Engineer: The target is a DUF465 domain-containing protein from Rhodobacterales: MLVDDKKRKMDRTAVLQVELATMRQQHRDLDMAIDAIHETANPDMLTLQRLKRQKLAIKDEISRLEDEITPDIIA

The starting nanobody, numbered sequentially along its chain, is: QVQLQESGGGLVQAGDSLRLSCAASGRTFGIGLMGWFRQAPGKEREFVAASASFTIYADSVKGRFTISRNNAKNTVYLQMNSLKPEDTAVYYCVAITDLSDGDSPVRIFKYYWGQGTQVTVSS

In silico complex, binder last:
């Protein structure tokens, strides 16, 4: 029973870290797309604004996952 | 260090479909994003679509164009349906690598561009 709980917690943390790595990759990919659109002389501002909002949402989700793995209240 | 070769452009009628392809060769390890920009005569280059861990579309092509990627072949595709005369442009493939140092807050992106493929949509 105690061994199963420890294994279950380690499996959960491993799943969260994979999800976190995925979100960090998505954040990097959004940075690349936003940067590429900014390189144009007359960028599509509607697309840019939408991508920037999506980037902020992913950053919030990254913070939530980071807190779940190592909560800020742990001293 | 990355070479891009577009294909699939041509002359079609309004309402027709075309499929563009872009194959990457060379040091393709580390390509994070592949996508398409276009430039119509007398206009600035504009974003069309990108594929990475997810897909992104310009609003003007959403619902008509579909981007897909075969990572094993380092190839990106743009399926263009319901083509309009306004879609007439040279279509450029782009590949972006992230050269950023993980210890630095500075993002450094390297861009590779193809030579372009002409798409002409007549009424």
């Amino acid at each position: 029973m105690l061994v199963d709980d420890k294994k279950r917690k380690m499996d959960r943390t491993a799943v969260l870290q994979v999800e976190l790595a995925t979100m960090r990759q998505q954040h990097r990919d959004l940075d690349m797309a936003i940067d590429a659109i900014h390189e144009t002389a007359n960028p599509d501002m509607l697309t840019l604004q939408r991508l920037k909002r999506q980037k902020l949402a992913i950053k919030d989700e990254i913070s939530r996952l980071e807190d779940e793995i190592t909560p800020d209240i742990i001293a | 260090q990355v070479q891009l070769q577009e294909s699939g452009g041509g002359l079609v009628q309004a309402g027709d479909s075309l499929r563009l392809s872009c194959a990457a060769s060379g040091r393709t390890f580390g390509i994070g994003l592949m996508g398409w920009f276009r430039q119509a005569p007398g206009k600035e280059r504009e974003f069309v679509a990108a594929s990475a861990s997810f897909t992104i579309y310009a609003d003007s092509v959403k619902g008509r164009f579909t981007i897909s990627r075969n990572n094993a072949k380092n190839t990106v595709y743009l399926q263009m349906n319901s083509l309009k005369p306004e879609d007439t442009a040279v279509y450029y493939c782009v590949a972006i690598t992230d050269l950023s140092d993980g210890d630095s807050p500075v993002r450094i992106f390297k861009y590779y561009w193809g030579q372009g493929t002409q798409v002409t949509v007549s009424s």

Analyst: All structures and binding effects here are computed rather than measured.

Engineer: What comes of changing the binder's isoleucine 56 to methionine? In CDR2, it rests against the target's Leu51.

Analyst: The edit is predicted to be advantageous, and this design becomes the reference. Met56 keeps the target's Leu51 and also reaches Ala33, probably because a longer, flexible chain spans this hydrophobic patch.

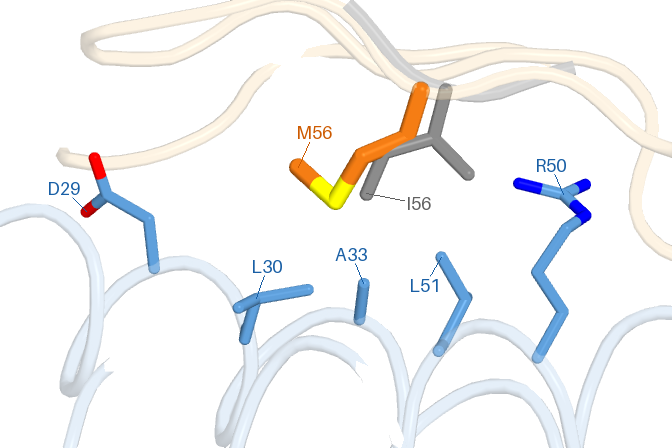
Isoleucine 56 to methionine near target Ala33 and Leu51, with the old side chain gray, the new orange and target residues blue. Only one of the repeated predictions is pictured each time, with dashes for its possible hydrogen bonds; the text follows the consensus of the predictions, so the two can differ.

Engineer: And alanine 58 to glutamate? This CDR2 residue only grazes the target's Asp44, Thr47 and Arg50.

Analyst: A weaker binder is expected. Glu58 brings negative charge near the target's Asp44, suggesting repulsion, and the binder's Asp59 loses its hold on target Leu46 and Thr47.

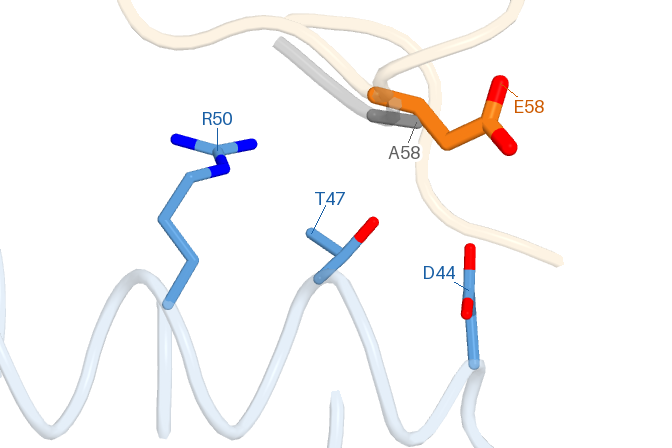
Alanine 58 to glutamate near target Asp44, Thr47 and Arg50.

Engineer: Serine 53 to alanine? In CDR2, both its backbone and side chain hydrogen-bond to the target's Asp29.

Analyst: That is predicted to be damaging. The backbone bond survives, so the missing hydroxyl is the likely cost.

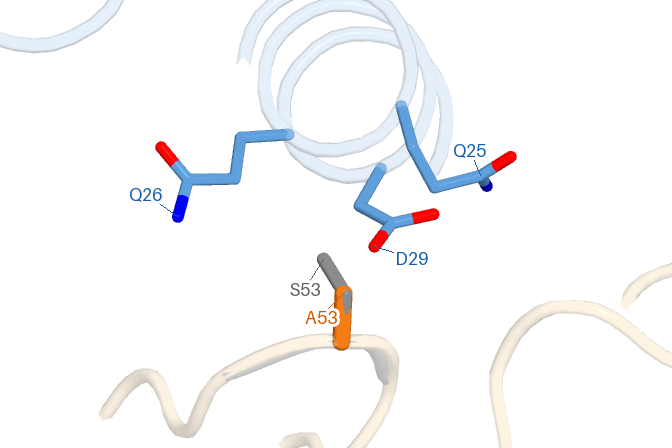
Serine 53 to alanine near target Gln26 and Asp29.

Engineer: What about serine 53 to proline, at that same Asp29 contact?

Analyst: Binding is much less likely, by the model, and no reliable bound arrangement emerges. Proline has neither a hydroxyl nor a backbone NH to donate, and may also distort the loop.

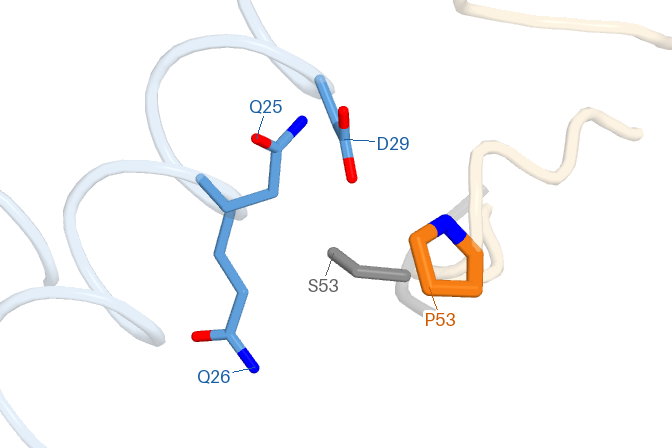
Serine 53 to proline near target Gln26 and Asp29.

Engineer: In CDR3, arginine 107 to alanine? The arginine salt-bridges to the target's Asp31, hydrogen-bonds to His27 and lies against Arg28.

Analyst: Expect a weaker binder. Ala107 makes no lasting contact. The binder's Asp98 and Ser100 pick up the target's Arg28, apparently without making up for the loss.

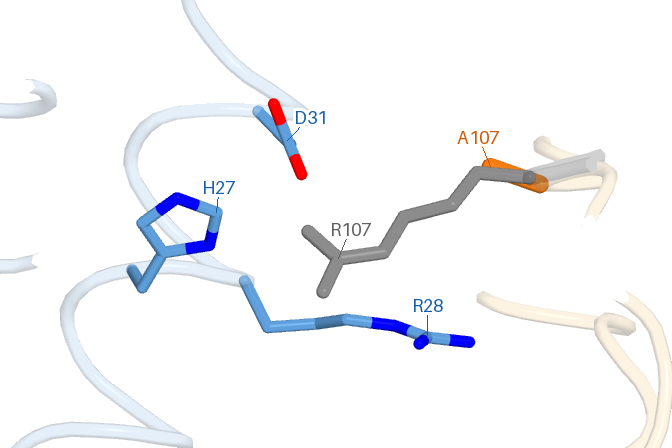
Arginine 107 to alanine near target His27, Arg28 and Asp31.

Engineer: Tyrosine 111 to lysine? This CDR3 ring lies against the target's Asp35 and Ala36, hydrogen-bonding to the former and to the latter's backbone.

Analyst: This design is expected to be a stronger binder and becomes the reference. Lys111 still touches the target's Ala36 and forms salt bridges with Asp35 and Glu39. Positive charge seems to suit this acidic helix face.

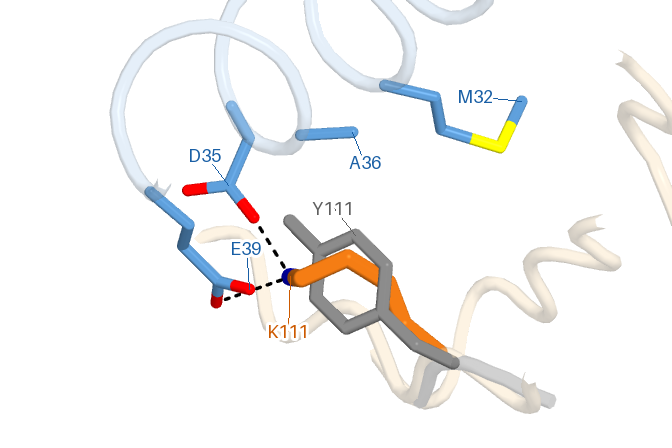
Tyrosine 111 to lysine near target Asp35, Ala36 and Glu39.

Engineer: How does phenylalanine 54 to glutamine fare? Its ring, in CDR2, covers the target's Gln26 and Leu30.

Analyst: The model makes it less likely to bind. The glutamine hydrogen-bonds to the backbone of target Gln26 but leaves Leu30, so hydrophobic contact probably matters more here.

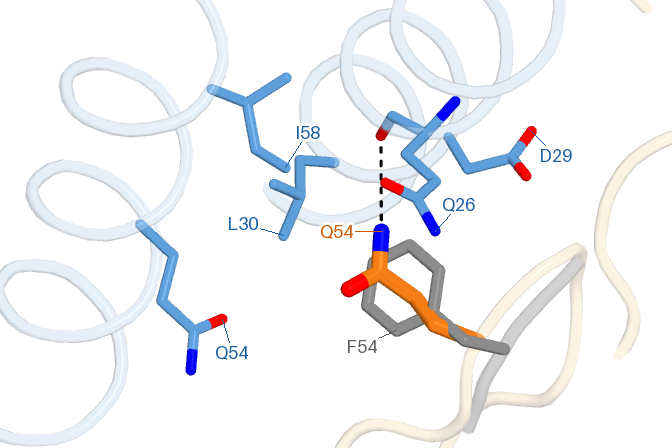
Phenylalanine 54 to glutamine near target Gln26 and Leu30.

Engineer: Aspartate 59 to threonine? This CDR2 residue has a salt bridge to the target's Arg50 and a backbone hydrogen bond to Thr47.

Analyst: It is predicted to be tolerated, with no clear gain, so the reference stays. Thr59 keeps the backbone bond and touches the target's Leu46. The salt bridge appears replaceable.

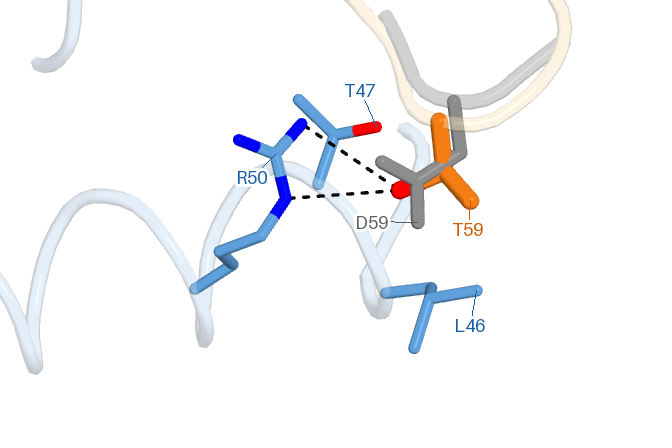
Aspartate 59 to threonine near target Leu46, Thr47 and Arg50.

Engineer: Suppose we combine methionine 56 to isoleucine, isoleucine 108 to asparagine and lysine 111 to tyrosine. Met56 touches the target's Ala33 and Leu51, Lys111 pairs with its Asp35 and Glu39, and CDR3's Ile108 has no steady partner.

Analyst: Together they are predicted to be very damaging. The target's Ala33 contact and both lysine salt bridges go, while Asn108 finds no partner. Undoing the earlier gains plausibly contributes, but the edits cannot be separated.

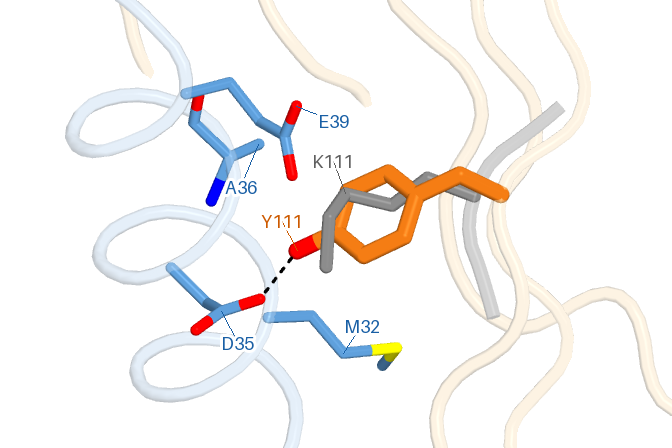
Lysine 111 to tyrosine near target Asp35, Ala36 and Glu39.

Engineer: Glycine 32 to aspartate, phenylalanine 54 to tryptophan and aspartate 59 to histidine? Gly32, in CDR1, skims the target's Asp29 and Met32. The others engage its Gln26 and Leu30, and Thr47 and Arg50, respectively.

Analyst: The combination is expected to bind more weakly. Asp32 pairs with the target's Arg28, and Trp54 extends to its Asp29 and Ile58. However, His59 lacks the bridge to target Arg50, and Met56 slips off target Ala33. The added contacts may disturb the fit, though no single edit can be blamed.

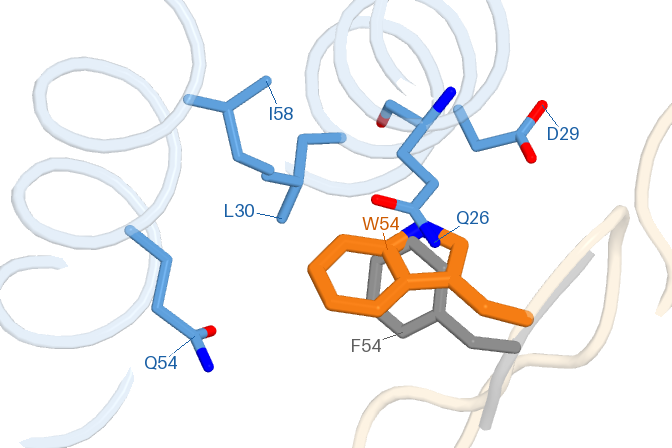
Phenylalanine 54 to tryptophan near target Gln26, Asp29, Leu30 and Ile58.

Engineer: Alanine 58 to phenylalanine, aspartate 98 to asparagine and phenylalanine 109 to tyrosine? Ala58 makes only glancing contact. In CDR3, Asp98 brushes the target's Arg28, and Phe109 lies across its Asp31, Met32 and Asp35.

Analyst: This design is far less likely to bind, by the model. Tyr109 keeps those contacts and hydrogen-bonds to the target's Asp31, Asn98 remains marginal, and Phe58 presses on target Asp44 and Thr47. Crowding at 58 is a possibility this design doesn't isolate.

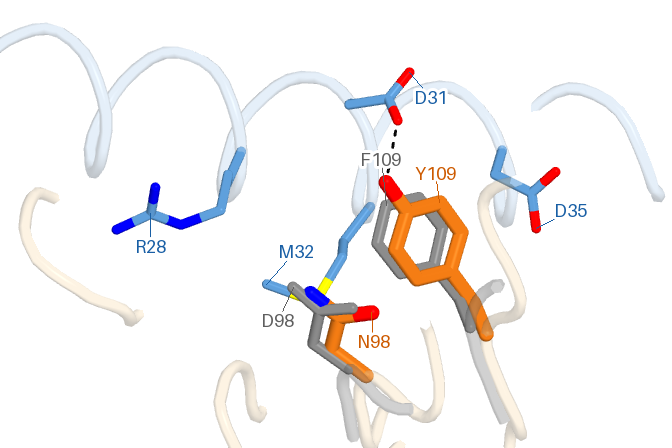
Phenylalanine 109 to tyrosine and aspartate 98 to asparagine near target Arg28, Asp31, Met32 and Asp35.

Engineer: Phenylalanine 54 to leucine, methionine 56 to isoleucine and proline 105 to tyrosine? The first two cover the target's Gln26, Leu30, Ala33 and Leu51, while CDR3's Pro105 has no lasting contact.

Analyst: The set is predicted to be tolerated, leaving the reference unchanged. Leu54 keeps the ring's partners, Ile56 touches the target's Leu30 and Leu51, and Tyr105 stays unengaged. Ser53 gains a hydrogen bond to the backbone of target Gln26. Methionine therefore seems dispensable in this combination.

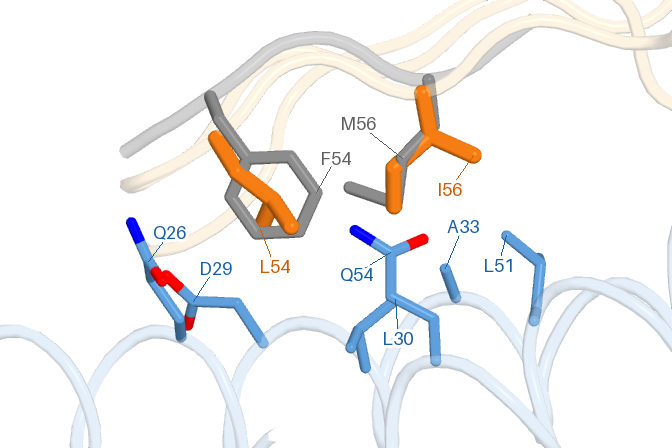
Phenylalanine 54 to leucine and methionine 56 to isoleucine near target Gln26, Leu30, Ala33 and Leu51.

Engineer: Alanine 58 to tyrosine, where the alanine just brushes the target's Asp44, Thr47 and Arg50?

Analyst: A much weaker binder is expected. Tyr58 sits against the target's Asp44. With glutamate also unfavorable, the likely reading is that there is little room here.

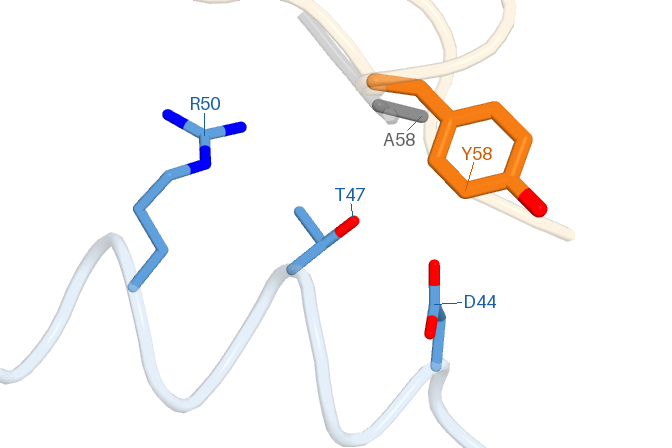
Alanine 58 to tyrosine near target Asp44, Thr47 and Arg50.

Engineer: Phenylalanine 109 to valine, replacing the ring over the target's Asp31, Met32 and Asp35?

Analyst: The prediction is that it is damaging. Val109 holds no steady contact, presumably being too short, and the binder's Arg107 loses the target's His27 and Arg28.

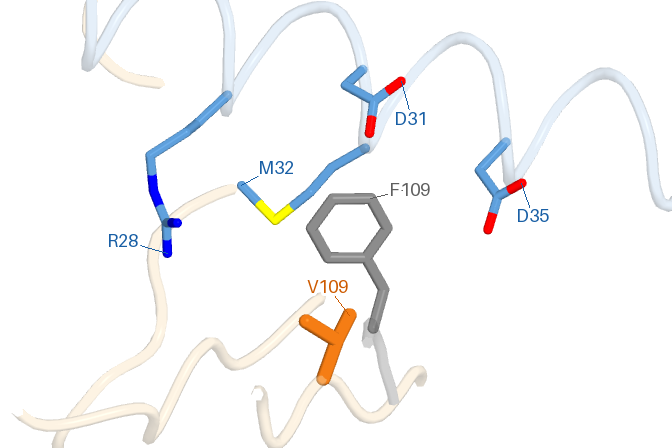
Phenylalanine 109 to valine near target Asp31, Met32 and Asp35.

Engineer: And phenylalanine 109 to leucine, over the same patch?

Analyst: Binding becomes far less likely, by the model. Leu109 reaches only the target's Met32, and Arg107 again loses contacts. A broad ring seems to fit best, though the contacts don't explain why leucine fares worse than valine.

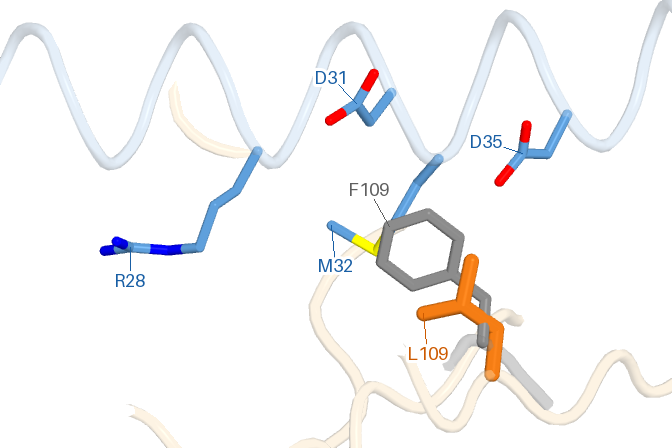
Phenylalanine 109 to leucine near target Asp31, Met32 and Asp35.

Engineer: Isoleucine 96 to glycine? This CDR3 side chain leans on the target's Met32.

Analyst: That is predicted to be severely damaging. Gly96 hardly reaches the target's Met32, probably leaving a hydrophobic gap, and may loosen the loop.

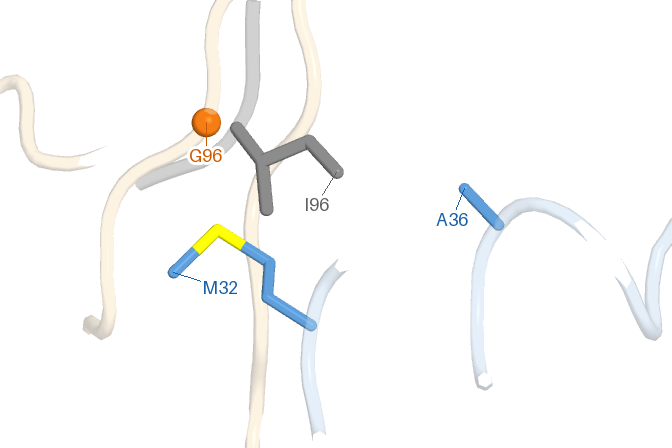
Isoleucine 96 to glycine near target Met32 and Ala36.

Engineer: Phenylalanine 54 to leucine, threonine 55 to glutamate and isoleucine 108 to glutamate? Phe54 covers the target's Gln26 and Leu30; neither Thr55, in CDR2, nor Ile108 has a steady partner.

Analyst: By the model, this design is more likely to bind, and it becomes the reference. Leu54 keeps both contacts, and Ser53 bonds to the backbone of target Gln26, as in the earlier, neutral Leu54 design. Neither glutamate engages the target steadily, so the contacts leave the gain unexplained.

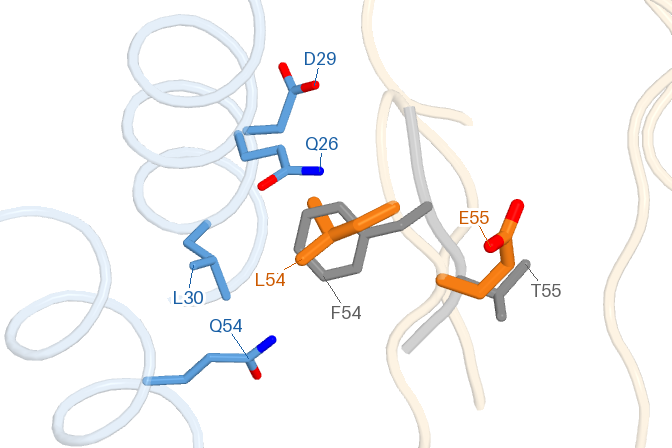
Phenylalanine 54 to leucine and threonine 55 to glutamate near target Gln26 and Leu30.

Engineer: Serine 53 to alanine, tyrosine 57 to phenylalanine and lysine 111 to histidine? Ser53 bonds to the target's Gln26 and Asp29, the backbone of CDR2's Tyr57 to its Arg50, and Lys111 to its Asp35 and Glu39.

Analyst: Expect a far weaker binder. Phe57 keeps its backbone bond, but the serine's hydroxyl bonds vanish, and the mostly uncharged His111 trades the salt bridges for a hydrogen bond to target Asp35. Both losses probably matter, although only Ala53 has been examined alone.

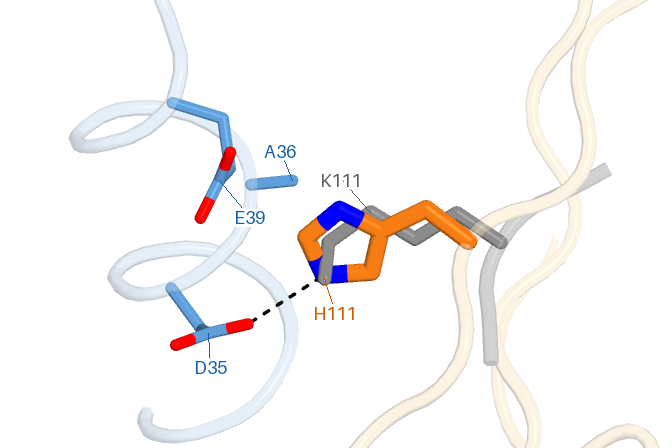
Lysine 111 to histidine near target Asp35, Ala36 and Glu39.

Engineer: Alanine 58 to phenylalanine by itself? The alanine now skims the target's Thr47 and Arg50.

Analyst: It is predicted to be highly damaging. Phe58 meets the target's Asp44, as tyrosine does. That supports crowding, and may account for much of the loss in the earlier Phe58 combination.

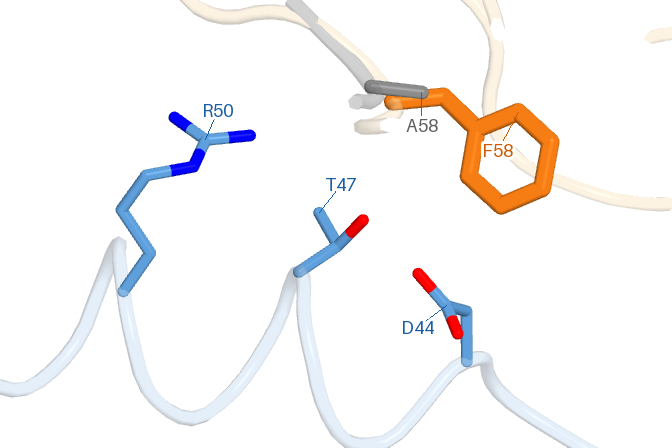
Alanine 58 to phenylalanine near target Asp44, Thr47 and Arg50.

Engineer: Which design comes out best overall?

Analyst: The reference carrying Leu54, Glu55, Met56, Glu108 and Lys111. It has a confidently modelled interface and is expected to be a much stronger binder than the start: QVQLQESGGGLVQAGDSLRLSCAASGRTFGIGLMGWFRQAPGKEREFVAASASLEMYADSVKGRFTISRNNAKNTVYLQMNSLKPEDTAVYYCVAITDLSDGDSPVREFKKYWGQGTQVTVSS

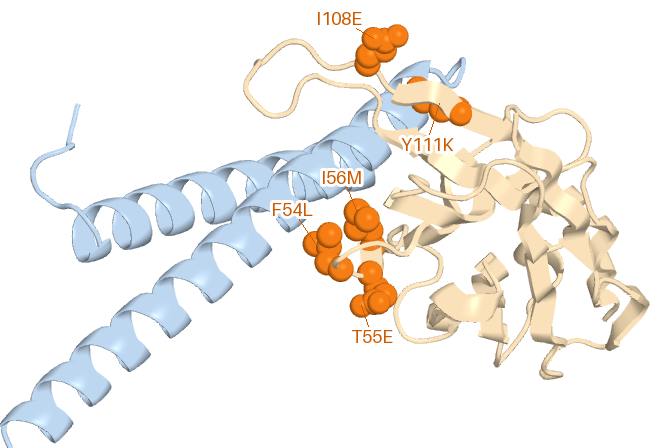
The final complex, with the target pale blue, the binder pale orange and side chains that differ from the start as orange spheres.

Engineer: So what does this target want from a binder?

Analyst: The predictions favor hydrophobic cover for its helices: leucine or phenylalanine at binder position 54 over target Leu30, methionine at 56 toward Ala33 and Leu51, and Ile96 and Phe109 around Met32. The binder's Leu33, Phe37 and Phe47 add packing, though no edit probes them.

They also favor specific partners for the target's acidic residues: the binder's Ser53 for Asp29, Arg107 for Asp31, and Lys111 for Asp35 and Glu39. Binder position 59 accepts aspartate or threonine. Avoid bulk or negative charge at 58, loss of the hydroxyl or backbone NH at 53, glutamine at 54, and trimming the side chains at 96, 107 or 109.